# Fitting a nanobody to a HIT family protein

The site on this HIT family protein, from candidate phyla bacteria, posed a problem of mixed chemistry. Hydrophobic side chains lay among acidic groups, serines and exposed loop backbone, so a binder had to cover nonpolar surface without leaving buried polar groups short of partners. The binder was a nanobody (VHH) of 125 residues. All structures and effects on binding were computed rather than measured.

Target sequence: MDDCIFCKIANGNILAKKIYENEYVYAFLDASPKGKGHTLVIPKAHFENIYDVNEKVLCDIYTVVKKLSIHLKKKLNCGGITIVQNNEEIGGQSVFHLHVHILPKYEVEENDYDMDELWKLLSIEEL

Starting nanobody: QVQLQESGGGTVQPGGSLKLSCSAAPEISDSLGIMGWFRQAPGQEREFVAGIYIGYNAPYYADSVKGRFTISRDNAMNAVYLQMNSVKAEDTAVYYCAARTKGFLSFRERYLAYWGQGTQVTVSS

Numbering runs sequentially along each chain and follows no antibody scheme. In the starting model, the nanobody's CDR2 loop lay mainly against the target's N-terminal region, around I5, K8, I9 and I14. Its CDR3 loop reached target E89 and the stretch from S94 to F96. Each mutant was built from, and compared with, the best design so far, called the template.

## F to Y at position 104

Binder F104, in CDR3, rested against target S94 and F96. Its mutation to tyrosine, which added only a hydroxyl, was predicted to be damaging, and the template stayed as it was. Y104 merely grazed S94 and no longer lay against F96. The longer, more polar ring probably could not settle into the same space.

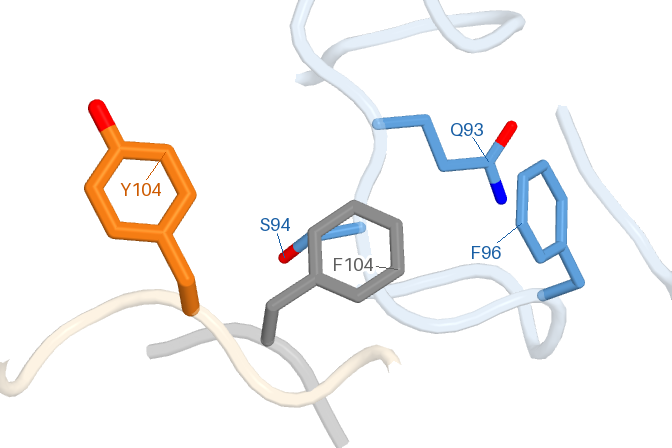
F to Y at position 104 beside target Q93, S94 and F96, with the old side chain in gray, the new one in orange and target residues in blue. Dashes in these pictures mark polar contacts in a single prediction; the description keeps to bonds found in a majority of the models.

## Y to P at position 111

Farther along CDR3, binder Y111 leaned on target E89 and F96. With proline in its place, the mutant underperformed badly in silico and was dropped. It could not be placed reliably on the target, so there were no new contacts to examine. Proline removes the aromatic surface and restricts the backbone, and either effect could have upset the loop.

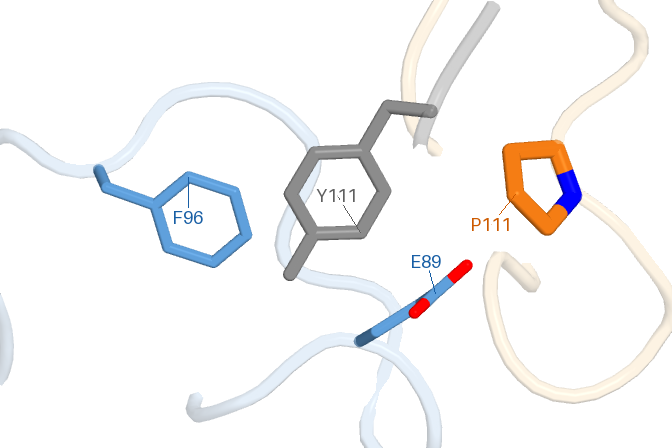
Y to P at position 111, overlaid on the template's pose, with target E89 and F96.

## G to R at position 55 and F to S at position 104

Binder G55, in CDR2, only brushed target A31, while F104 covered target S94 and F96. Mutating them to arginine and serine was predicted to be severely damaging, and neither change was kept. The model gave no dependable binding arrangement. Serine offered little nonpolar surface and arginine added bulk and charge, but their effects could not be separated.

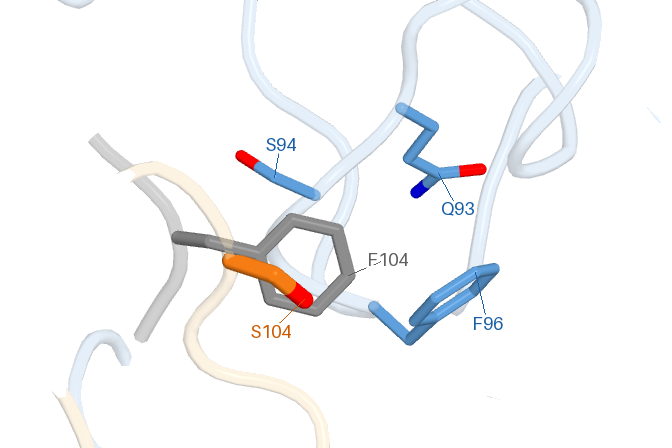
F to S at position 104, with target Q93, S94 and F96.

## F to I at position 104

Here the binder's F104 ring, lying against target S94 and F96, gave way to isoleucine. This mutant outperformed the template in silico and replaced it.

I104 retained both partners and also reached target E89. Elsewhere, the backbone of binder F107 gained a hydrogen bond to target D3, while binder K102 left target S32 and binder G103 lost its backbone hydrogen bond to target S94. A compact, branched side chain seemed to suit this spot better than a ring, perhaps by letting CDR3 sit differently.

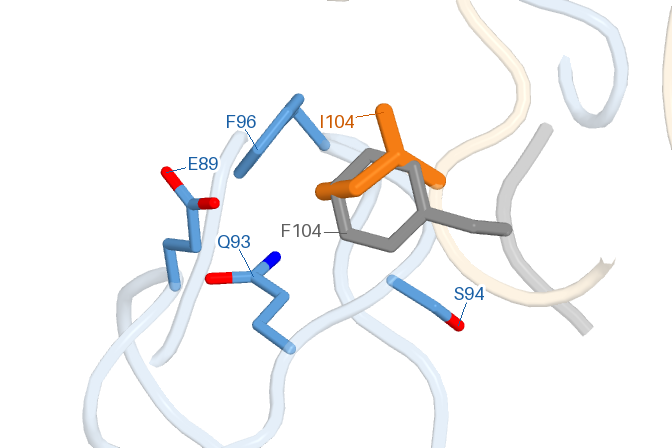
F to I at position 104, with target E89, Q93, S94 and F96.

## M to I at position 35 and I to F at position 104

Binder M35, a CDR1 residue with no steady target contact, became isoleucine, and I104, which touched target E89, S94 and F96, returned to phenylalanine. The pair underperformed in silico, so the template kept M35 and I104.

I35 made no steady contact either, and F104 did not reach E89. The earlier contacts of binder K102 and G103 returned, but hydrogen bonds from binder L105 to target S94 and from binder F107 to target D3 disappeared. This agreed with a preference for isoleucine at position 104, although position 35 may have contributed.

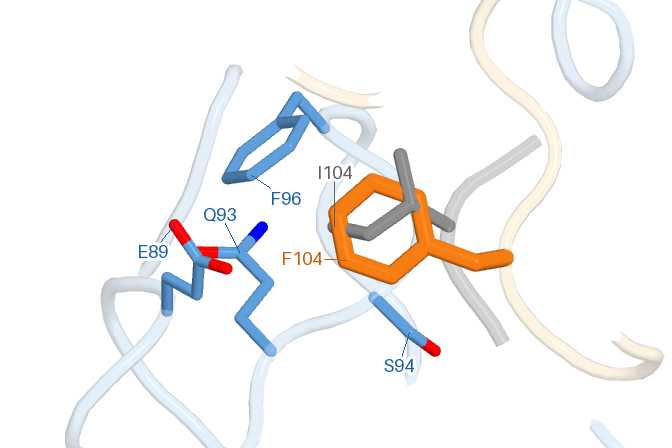
I to F at position 104, with target E89, Q93, S94 and F96.

## Y to W at position 53

In the template, binder Y53 of CDR2 touched target I5 and hydrogen-bonded to the backbone of target D3. Tryptophan here was predicted to be highly advantageous, and the mutant became the template.

W53 gave up the hydrogen bond but spread across target D3, I5, K8 and I14. The broader indole probably covered the isoleucines and the nonpolar stem of the lysine well enough to outweigh the lost bond.

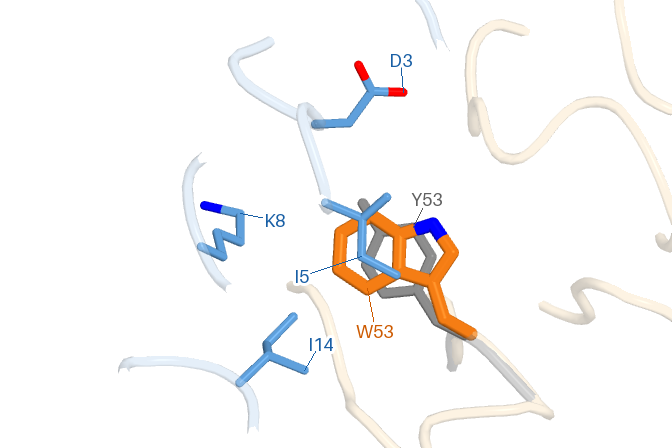
Y to W at position 53, with target D3, I5, K8 and I14.

## Y to R at position 56 and F to Q at position 107

Binder Y56 sat among target I5, I9, I14, F28 and A31, and F107 bonded to target D3 through its backbone. Substituting arginine and glutamine, respectively, gave a mutant that greatly underperformed in silico and was discarded. Its position on the target was uncertain. Putting a charge into a hydrophobic cluster was a plausible cause, though the loss of the F107 ring could also have mattered.

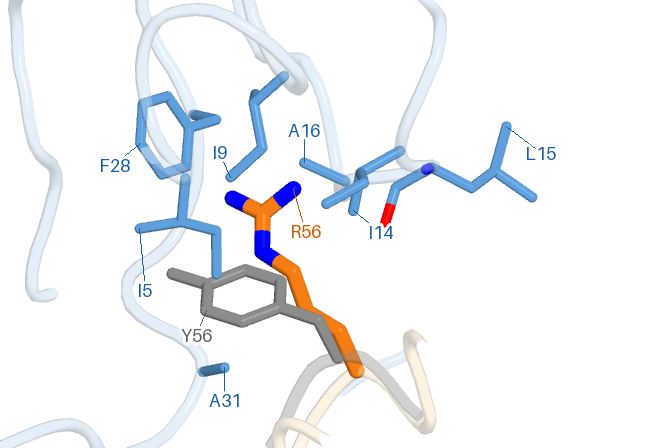
Y to R at position 56, overlaid on the template's pose, with target residues including I5, I9, I14, F28 and A31.

## R to K at position 108

Binder R108, in CDR3, made only glancing contact with target M1 and D3. Lysine was predicted to be tolerated, with no clear change, and the template retained arginine. K108 formed a salt bridge with D3. Such a pair may gain little at an interface edge, where water already solvates both charges.

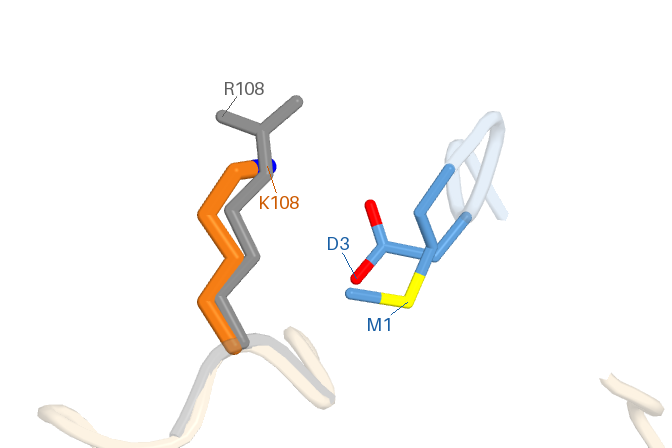
R to K at position 108, with target M1 and D3.

## A to V at position 58 and S to D at position 106

Valine replaced binder A58, which lay against target I14, and aspartate replaced binder S106, which hydrogen-bonded to target D3. Together they were predicted to be very damaging and were not carried forward. No trustworthy complex emerged. D106 may have repelled target D3, or V58 may have crowded target I14, and this mutant could not distinguish the two.

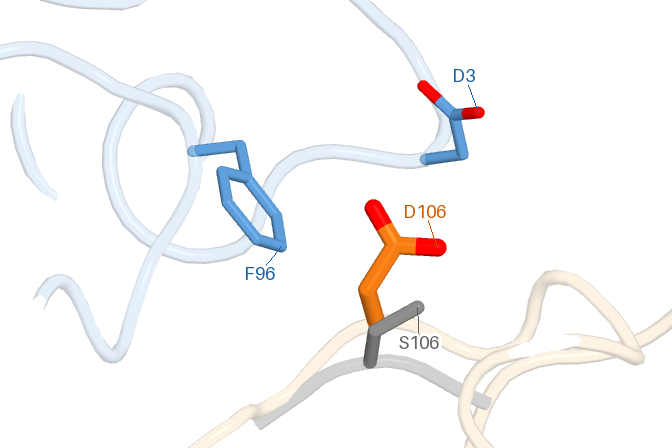
S to D at position 106, with target D3 and F96.

## L to Y at position 105

Binder L105, in CDR3, touched target I5 and V95 and shared a backbone-to-backbone hydrogen bond with target S94. The tyrosine mutant roughly matched the template in silico, so leucine stayed.

Y105 kept that bond and lay against S94 and V95. Binder R100 gained a salt bridge to target E89, while binder Y56 parted from target F28 and binder I104 from target S94. The gains and losses may have cancelled, with the backbone bond accommodating either side chain.

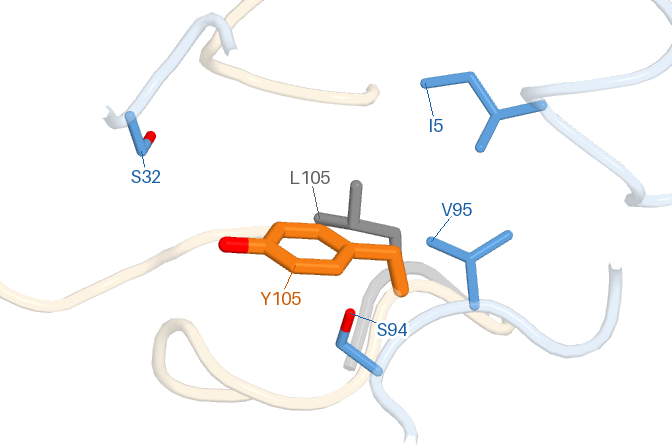
L to Y at position 105, with target I5, S32, S94 and V95.

## G to H at position 55 and G to R at position 103

Two binder glycines were mutated: G55, which skimmed target A31, to histidine, and G103, which skimmed target S94, to arginine. The combination was predicted to be advantageous, and both mutations entered the template.

H55 settled against target A31 and S32, whereas R103 only brushed target Q93 and S94. Binder R100 formed a salt bridge with target E89, and binder K102 hydrogen-bonded to the backbone and side chain of target S32. Binder Y56, I104 and L105 lost contact with target F28, S94 and I5, respectively. Histidine appeared to fill unused space, but replacing either glycine could have reshaped a loop, so the credit belonged to the pair.

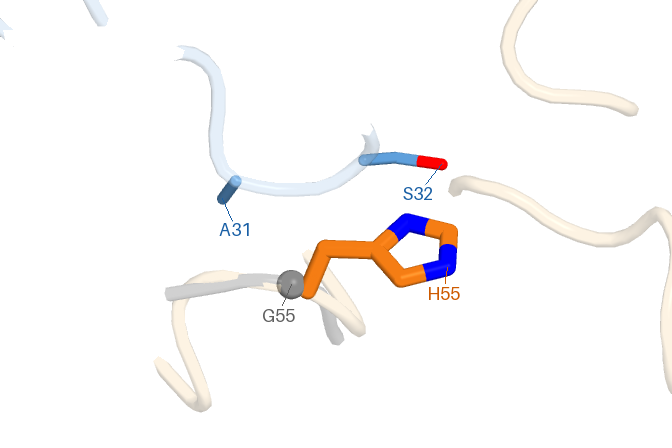
G to H at position 55, with target A31 and S32.

## Y to F at position 60 and L to I at position 105

Binder Y60, in CDR2, contacted target M1, D2, D3 and K8 and hydrogen-bonded to the D2 backbone. Binder L105 touched target V95 and paired with the backbone of target S94. With phenylalanine and isoleucine at these positions, the mutant underperformed by a wide margin in silico and was set aside.

The model found no convincing placement for it. Phenylalanine lacked the bonding hydroxyl, and isoleucine brought a branch next to a hydrogen-bonded backbone, so either could have been responsible.

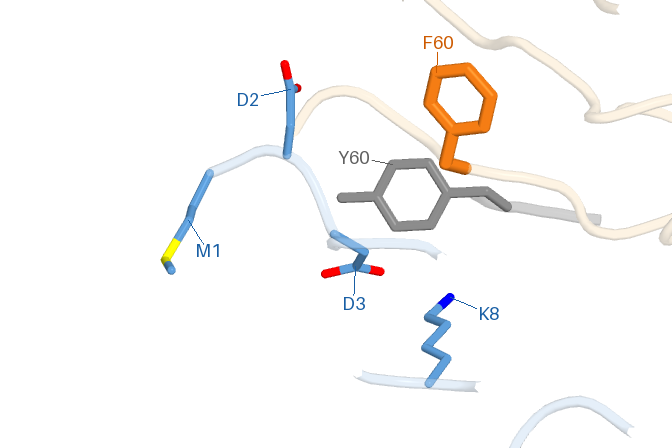
Y to F at position 60, with target M1, D2, D3 and K8.

## I to V at position 104

Binder I104, now touching target E89 and F96, was shortened to valine. The mutation was predicted to be tolerated but brought no clear gain, and isoleucine remained. V104 held the same partners, although binder K102 lost part of its contact with target S32 and binder Y111 left target E89. A branched aliphatic shape apparently mattered more than the extra carbon.

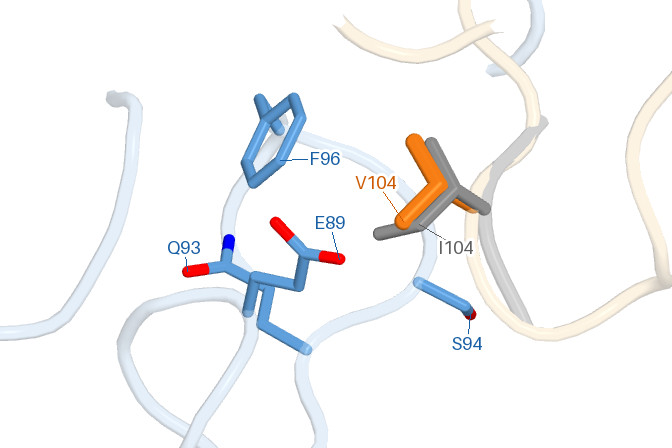
I to V at position 104, with target E89, Q93, S94 and F96.

## I to W at position 104

The same binder isoleucine, set against target E89 and F96, was next enlarged to tryptophan. In silico, this mutant underperformed sharply, leaving the template unchanged.

W104 touched target E89 and S94 but not F96. Binder R103 picked up contacts with target S32, K34 and S94, while binder H55 came away from target A31 and S32, and the binder's framework residue F48 from target M1. The indole was probably too large and shifted the nanobody, a cost that the new contacts did not repay.

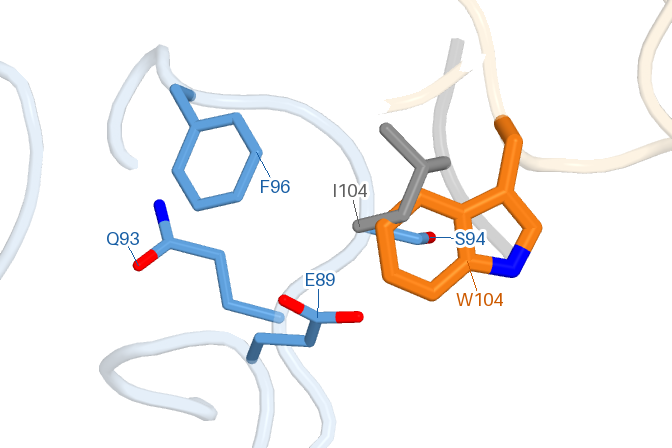
I to W at position 104, with target E89, Q93, S94 and F96.

## A to M at position 58

The methyl group of binder A58, in CDR2, met target I14. Extending it to methionine was predicted to be strongly damaging, so alanine was retained.

M58 still touched target I14, but binder W53 no longer did, and binder F48 and Y60 both lost target M1. Binder D63 also came close to the like-charged target D2. New contacts from binder S106 to target F96 and from binder R108 to target D3 did not compensate. The longer side chain likely acted as a wedge that displaced its neighbours.

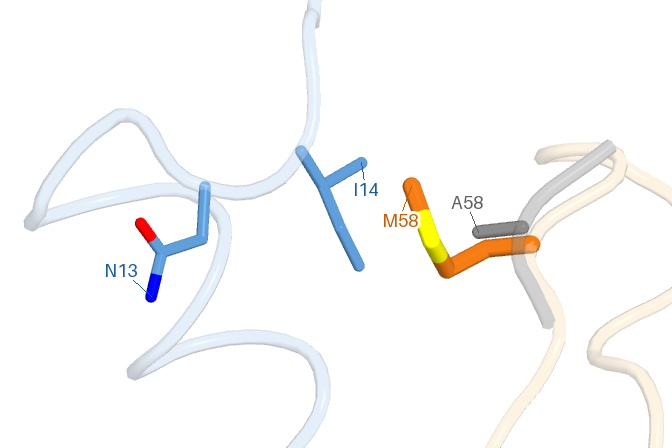
A to M at position 58, with target N13 and I14.

## Y to F at position 60

This mutation removed only the hydroxyl of binder Y60, the residue that lay against target M1, D2, D3 and K8 and bonded to the D2 backbone. The mutant underperformed severely in silico and was not adopted.

F60 kept the same neighbours without the hydrogen bond. Binder K102 also lost part of its contact with target S32, while binder S106 gained contact with target F96. The hydroxyl therefore seemed to be an important anchor, and its loss may also explain much of the earlier result with isoleucine at position 105.

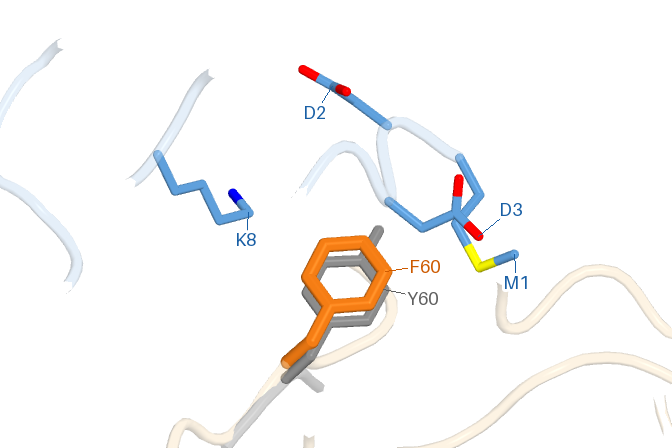
Y to F at position 60, beside target M1, D2, D3 and K8.

## The resulting design

The best design overall carried Y to W at position 53, G to H at position 55, G to R at position 103 and F to I at position 104. It far outperformed the starting nanobody in silico, and its interface was predicted with confidence.

Final nanobody: QVQLQESGGGTVQPGGSLKLSCSAAPEISDSLGIMGWFRQAPGQEREFVAGIWIHYNAPYYADSVKGRFTISRDNAMNAVYLQMNSVKAEDTAVYYCAARTKRILSFRERYLAYWGQGTQVTVSS

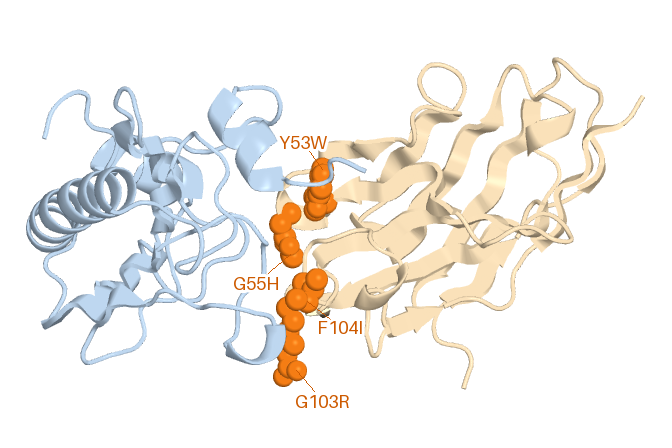
The whole final complex, with the target in pale blue, the binder in pale orange and side chains that differ from the start as orange spheres.

## What this target wanted from a binder

In CDR2, the predictions favored broad aromatic cover of the target's N-terminal region. Binder W53 spanned target I5, K8 and I14, Y56 occupied the neighbouring hydrophobic cluster, and Y60 supplied a hydroxyl to the target D2 backbone. Position 58 did best when small. Binder H55 and R103 were favored together but were never tested apart.

In CDR3, the predictions favored isoleucine or valine at position 104, against target E89 and F96, with binder Y111 alongside. Position 105 accepted leucine or tyrosine, both preserving the backbone bond to target S94. Binder R100 paired with target E89, binder K102 with target S32, and binder S106 and the F107 backbone with target D3.

The clearest things to avoid were aromatic rings at position 104, methionine at 58, proline at 111 and loss of the hydroxyl at 60. A positive charge at 56 and a negative one at 106 were also suspect, though each appeared only in a double mutant. Overall, the predictions favored matching size to the local space: tryptophan brought a large gain at position 53 and a large loss at position 104.